Mutating a minibinder against a bacterial toluene tolerance protein

The target was a bacterial toluene tolerance protein, or possibly one domain of it. The site was a surface of beta strands and their connecting loops, addressed by a 94-residue minibinder. All structures and binding effects described here came from computation, not from measurement.

Target sequence: MREGAEVLEADRHGDKVLRLADGSILKIFRRKRLITSAALYPYAQRFANNAETLAKLGIPVPRIIAVGRIQEIARDAVHYEPLAGKTLREMLRAGMLPERKRELKAVFTRFVIRLHDKGIYFRSLHLGNVVCTPEGELGMIDFSDLRIHHWPLGKYLRARNMRRMQGIADEVDWLDLGAIVSGRMPDAGAGN

Starting binder sequence: SMKEKMKQVLDGKMSLEDFAKEMKKNGRIEVNGSSLVFAAVYLVEALDAAGSDDAEKKKKARKQLNDAVEAYRKSSGSGSSSRERERERERERE

In the starting model, a short binder strand and its flanking loops paired with the target backbone at Val67, Arg69 and Gln71. Binder helix 3 lay across target Leu26, Ile70 and Ile73, and helix 4 ran past target Leu20, Ala21 and Asp22. Each round mutated the parent sequence, meaning the best binder so far, and was compared with it.

Round 1. Arginine 73, in helix 4, was mutated to isoleucine. The arginine had packed against target Asp22 and formed a salt bridge with it. Predicted binding was weaker, and the parent sequence was kept. Isoleucine still touched the aspartate, but the pose shifted and binder Val69 lost its own contact there. Removing the charge pair was the likely cause.

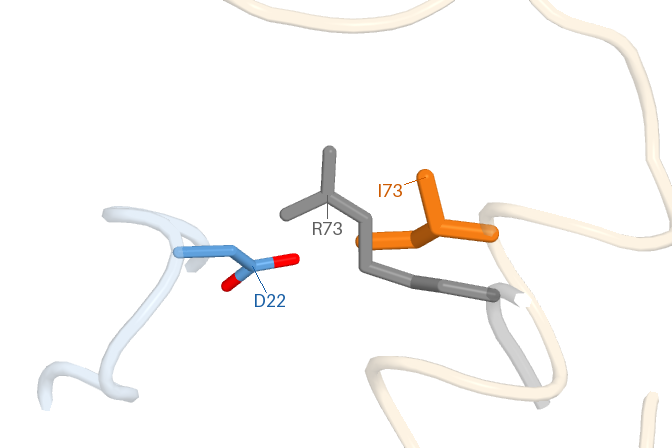
Arginine 73 to isoleucine beside target Asp22, with the old side chain gray, the new one orange and target residues blue. The close-ups each come from a single predicted structure, whose polar contacts are dashed; a bond that most other predictions lack is treated as absent in the text.

Round 2. Glutamate 45 to asparagine (helix 3) was combined with leucine 65 to lysine (helix 4). The glutamate had salt-bridged to target Lys16 and Arg75 and touched Ile28 and Ile73, while the leucine had rested on target Leu20 and Leu26. Predicted binding was greatly reduced, and the pair was discarded. No reliable pose emerged. Placing a charge against two leucines was plausibly costly, though neither mutation was tested alone.

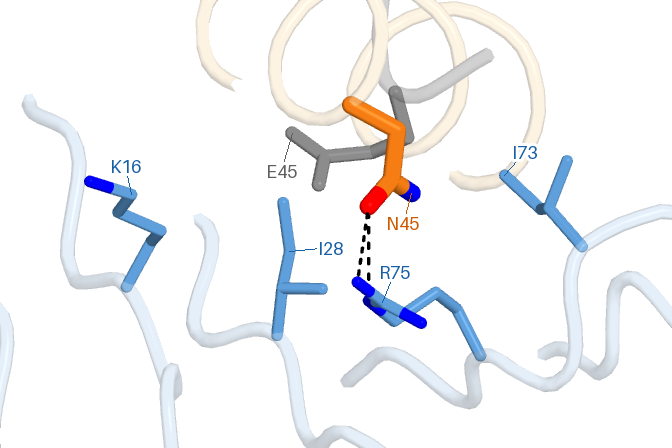
Glutamate 45 to asparagine, with target Lys16, Ile28, Ile73 and Arg75.

Round 3. Two mutations were made: methionine 2 to arginine, in helix 1, and glutamate 45 to serine. The methionine had packed on target Glu72, and the glutamate had bridged to target Lys16 and Arg75. The modelled interface improved, and this variant became the parent sequence. The new arginine formed a salt bridge with target Glu72, whereas the serine only grazed the target. Binder Phe38 traded target Ile70 for His79, and binder Asp48 left target Lys16 for Gly14 and the Asp15 backbone. Either the new charge pair or a resettling of helix 3 could have helped.

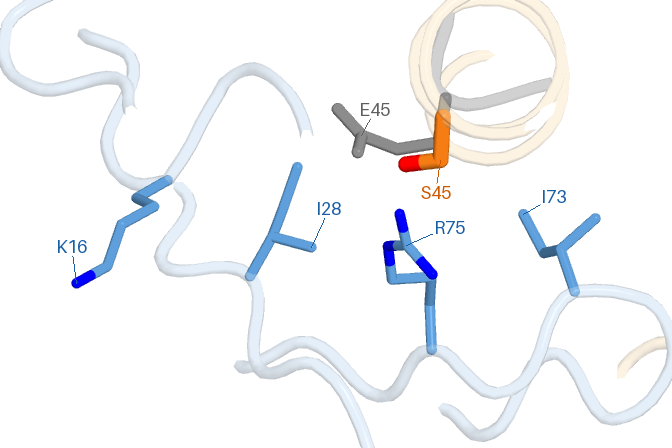
Glutamate 45 to serine, with target Lys16, Ile28, Ile73 and Arg75.

Round 4. Arginine 28, in the loop before the binder's strand, was changed to glutamate. Although it had salt-bridged to target Glu72 in the starting model, it now only brushed target residues 69 to 72. The variant was a better predicted binder and was carried forward as the parent sequence. Glu28 packed on target Gln71 and Glu72 and hydrogen-bonded to the backbone of both. These contacts apparently outweighed its closeness to the like charge of Glu72, perhaps because binder Arg2 offset it.

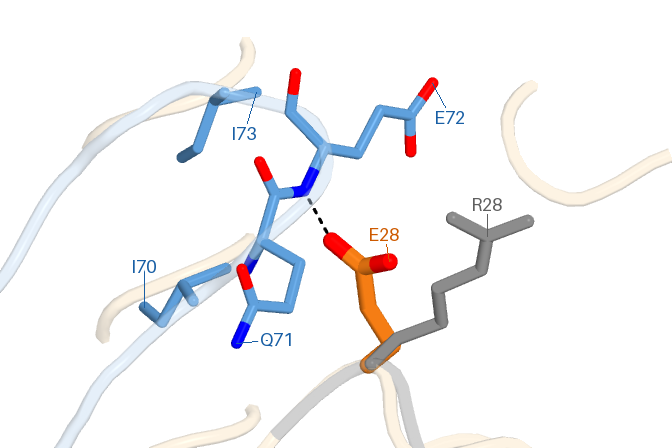
Arginine 28 to glutamate, with target Ile70, Gln71, Glu72 and Ile73.

Round 5. Glutamate 30 to valine, in the strand, came with arginine 62 to leucine, in helix 4. The glutamate had hydrogen-bonded to target Arg69 and Gln71. The arginine had lain along target Gly4, Ala5, Val7 and Leu18, with a backbone bond to Ala5. Predicted binding was reduced, so neither mutation was retained. Valine kept the backbone pairing with target Arg69 but lost the Gln71 bond, and leucine made little contact. Both losses may have contributed.

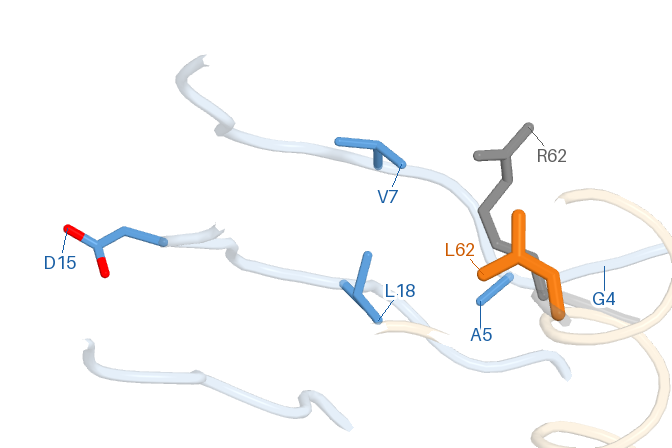
Arginine 62 to leucine, with target Gly4, Ala5, Val7, Asp15 and Leu18.

Round 6. Glutamate 70, which packed on target Ala21 from helix 4, was mutated to alanine. The result was a poorer predicted binder and was set aside. Alanine made no consistent contact, and the distant binder Glu28 lost some of its hold on target Gln71 and Glu72. The longer side chain may have helped seat the binder as a whole.

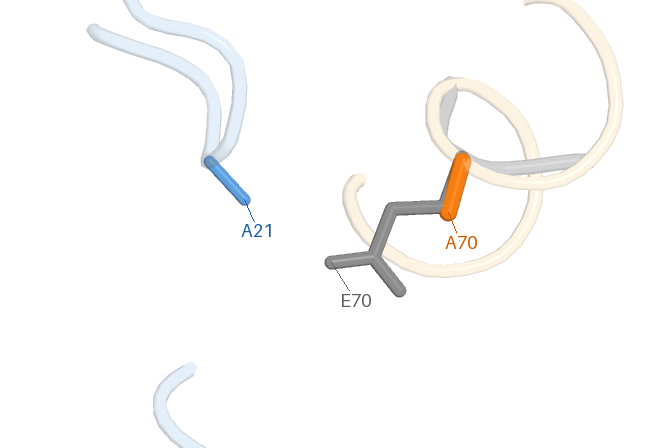
Glutamate 70 to alanine, beside target Ala21.

Round 7. This round paired aspartate 48 to histidine, in helix 3, with arginine 62 to tyrosine. The aspartate had touched target Gly14 and bonded to the Asp15 backbone, and the arginine had spanned target Gly4, Ala5, Val7 and Leu18. The modelled interface deteriorated sharply, leaving the parent sequence in place. Histidine kept only the Gly14 contact. Tyrosine reached target Asp15 and Leu18 but gave up the other three residues, which was probably a poor exchange, although the two mutations could not be separated.

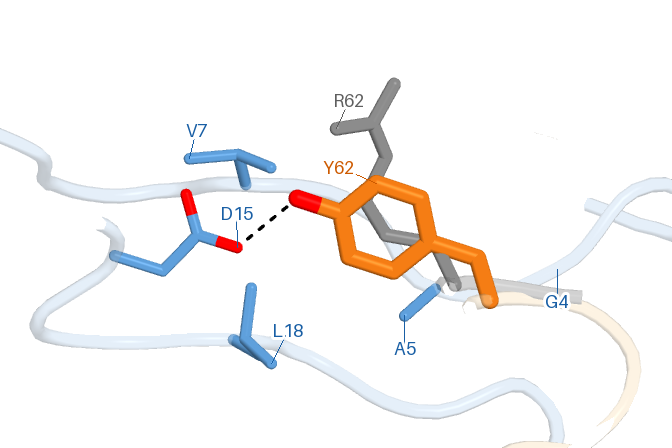
Arginine 62 to tyrosine, with target Gly4, Ala5, Val7, Asp15 and Leu18.

Round 8. The mutation was tyrosine 42 to histidine, in helix 3. The tyrosine had packed on target Ile70 and Ile73 and hydrogen-bonded to Glu72. Predicted binding was weaker, and the tyrosine stayed. Histidine preserved the hydrogen bond and the Ile70 contact but missed Ile73, suggesting that the larger ring was useful for covering both isoleucines.

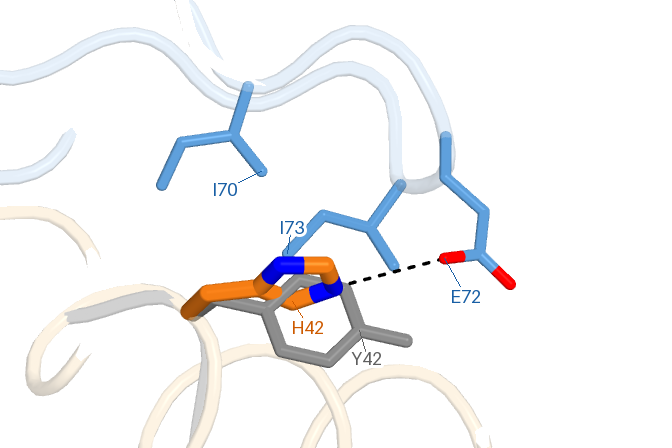
Tyrosine 42 to histidine, with target Ile70, Glu72 and Ile73.

Round 9. Arginine 62, with its contacts to target Gly4, Ala5, Val7 and Leu18, was mutated alone to glutamine. This gave a much poorer predicted binder, which was dropped. Glutamine only skimmed target Ala5, and binder Val44 and Asp48 lost their packing on target Asp15 and Gly14. The arginine's long reach seemed to anchor this side of the interface.

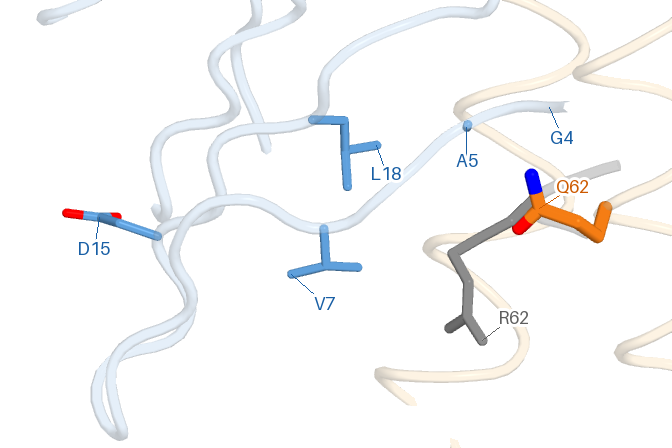
Arginine 62 to glutamine, with target Gly4, Ala5, Val7, Asp15 and Leu18.

Round 10. Arginine 62 to leucine was combined with valine 69 to leucine, also in helix 4. The arginine had covered the patch around target Ala5, and the valine had sat on target Leu20 and Asp22. Predicted binding was far weaker, and the parent sequence stood. The complex could not be modelled with confidence. The drop exceeded that of round 5, which also included Leu62, hinting that Leu69 added a penalty.

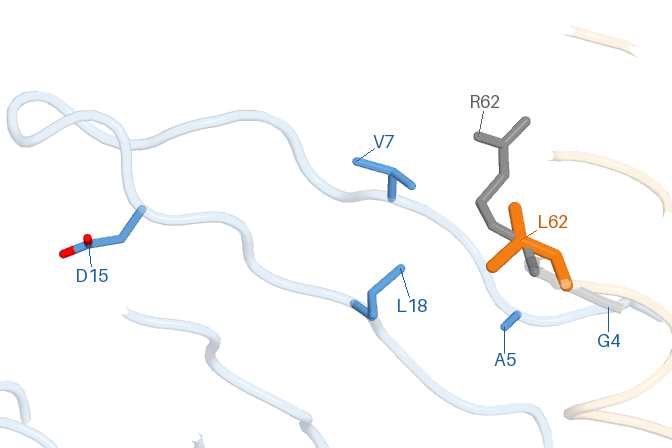
Arginine 62 to leucine, with target Gly4, Ala5, Val7, Asp15 and Leu18.

Round 11. Valine 69, resting on target Leu20 and Asp22, was mutated to isoleucine. The modelled interface deteriorated markedly, and the valine was retained. Isoleucine touched the same two residues, so local contacts did not explain the result. Binder Glu28 lost several contacts, possibly because the extra bulk altered how the binder sat.

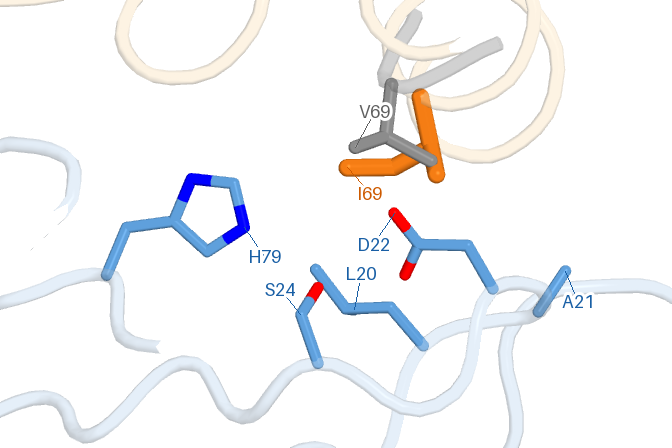
Valine 69 to isoleucine, with target Leu20, Ala21, Asp22, Ser24 and His79.

Round 12. Helix 3 received valine 37 to glutamine and aspartate 48 to lysine. The valine had lightly touched target Leu26 and His79, and the aspartate had contacted target Gly14 and the Asp15 backbone. Predicted binding was strongly reduced, and both mutations were rejected. No dependable pose was found. Lysine might have complemented the charge of target Asp15, but any such benefit could not be judged alongside the polar replacement at 37.

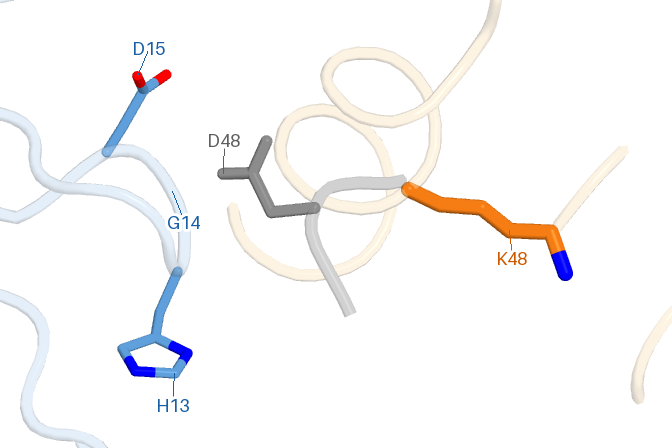
Aspartate 48 to lysine, with the variant laid onto the earlier design's pose near target His13, Gly14 and Asp15.

Round 13. Tyrosine 42 to isoleucine was made together with leucine 65 to alanine. The tyrosine had engaged target Ile70, Glu72 and Ile73, and the leucine had packed on target Ala5, Leu20 and Leu26. The variant was a far poorer predicted binder and went no further. Its placement on the target was uncertain. Shrinking two side chains probably removed too much hydrophobic packing.

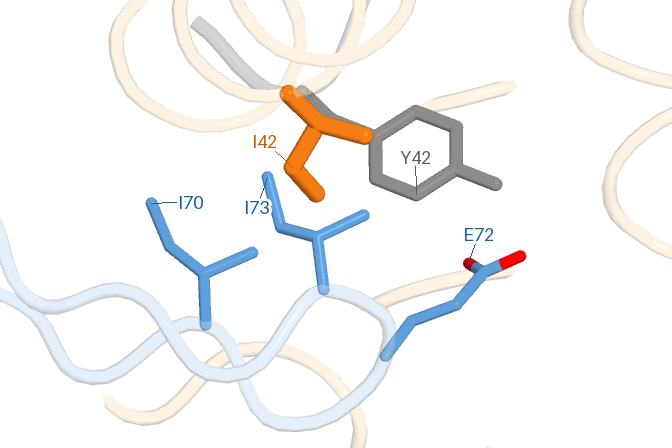
Tyrosine 42 to isoleucine, with target Ile70, Glu72 and Ile73.

Round 14. Valine 37, in slight contact with target Leu26 and His79, was changed to threonine. Predicted binding was much weaker, so the parent sequence remained. Threonine had no stable target contact, while binder Asn32 lost a hydrogen bond to target Val67 and binder Arg62 slipped off target Leu18. The valine's sparse contacts hardly accounted for this. Its nonpolar character may have supported the binder's own packing.

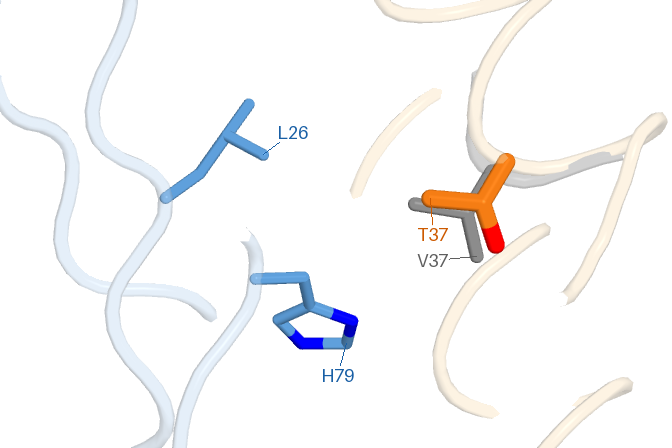
Valine 37 to threonine, with target Leu26 and His79.

Round 15. The mutations were valine 69 to leucine and arginine 73 to aspartate. The valine had packed on target Leu20 and Asp22, and the arginine had salt-bridged to target Asp22 and Glu81. The modelled interface deteriorated severely, and the pair was not kept. No credible pose resulted. Charge repulsion at 73 and crowding at 69 were both plausible causes.

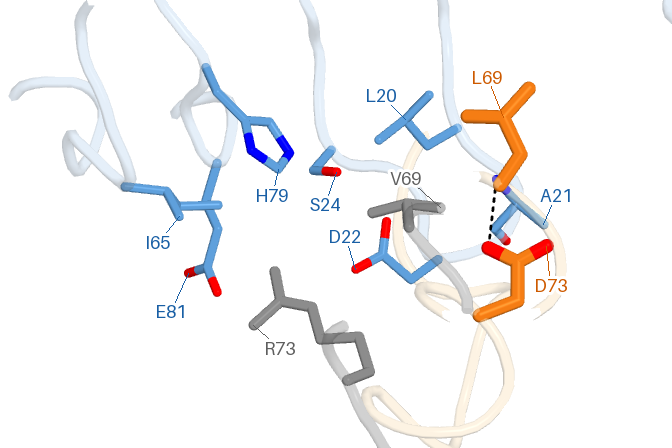
Valine 69 to leucine and arginine 73 to aspartate, with target residues including Leu20, Asp22 and Glu81.

Round 16. Valine 41 to glutamine and serine 45 to arginine were introduced in helix 3. The valine had packed on target Leu26, Ile28 and Ile70, and the serine had grazed target Ile28, Ile73 and Arg75. Predicted binding was greatly reduced, and the parent sequence was kept. The binder could not be placed reliably. A polar group on the hydrophobic patch, a bulky positive side chain near target Arg75, or both may have been responsible.

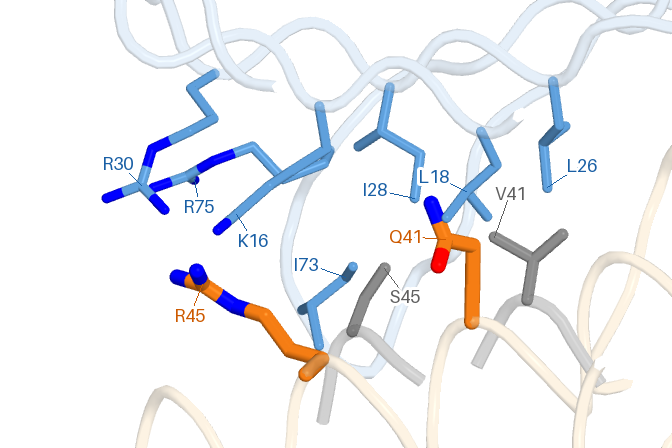
Valine 41 to glutamine and serine 45 to arginine, with target residues including Lys16, Leu26, Ile28 and Arg75.

Round 17. Valine 44, which packed on target Asp15 from helix 3, was mutated to alanine. The variant was a much poorer predicted binder and was discarded. Alanine made no lasting contact, and binder Glu28 lost bonds to target Gln71 and Glu72. One missing contact seemed too little for so large an effect, so the valine may also have helped position the helix.

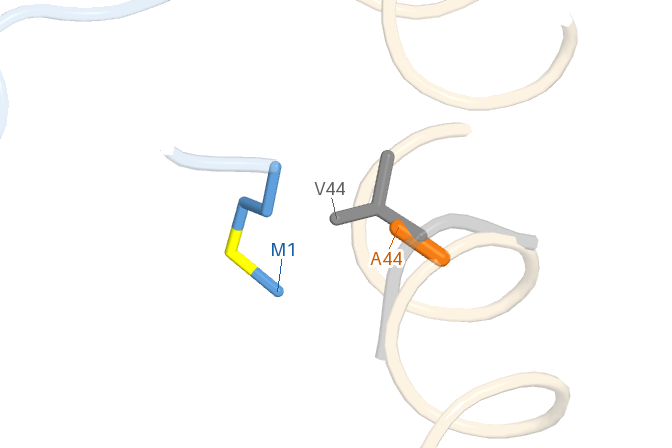
Valine 44 to alanine, with the old binder laid onto the new pose and target Met1 drawn.

The best design overall was the parent sequence from round 4, carrying methionine 2 to arginine, arginine 28 to glutamate and glutamate 45 to serine. It was a far better predicted binder than the starting design, and its interface was modelled with confidence.

Final binder sequence: SRKEKMKQVLDGKMSLEDFAKEMKKNGEIEVNGSSLVFAAVYLVSALDAAGSDDAEKKKKARKQLNDAVEAYRKSSGSGSSSRERERERERERE

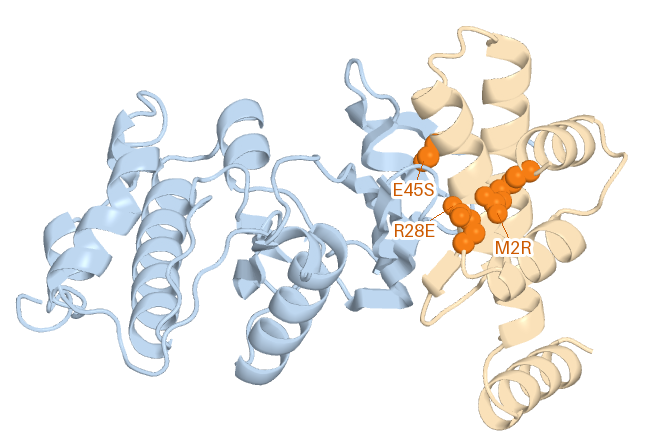
The whole final complex, with the target pale blue, the binder pale orange and the side chains that differ from the start as orange spheres.

The predictions favored a binder that paired with the target backbone at Val67, Arg69 and Gln71, through binder Asn32, Glu30 and Glu28. Beside that pairing, they favored hydrophobic cover: binder Phe38 on target Val67 and Ala77, Val41 and Leu65 over target Leu26, and the large ring of Tyr42 across target Ile70 and Ile73. Arginines suited three places: position 62, stretched from target Gly4 to Leu18; position 73, facing target Asp22 and Glu81; and position 2, facing target Glu72. The last was tested only together with the small serine at 45.

The predictions also favored keeping valine at binder positions 37, 44 and 69 and glutamate at 70, despite their modest contacts. They argued against replacing Arg62, removing the positive charge at 73, enlarging 69, shrinking 42 or 44, and making 37 polar. Polar or charged residues at 41 and 65, and replacements of Asp48, also appeared unfavorable, although that evidence came only from paired mutations.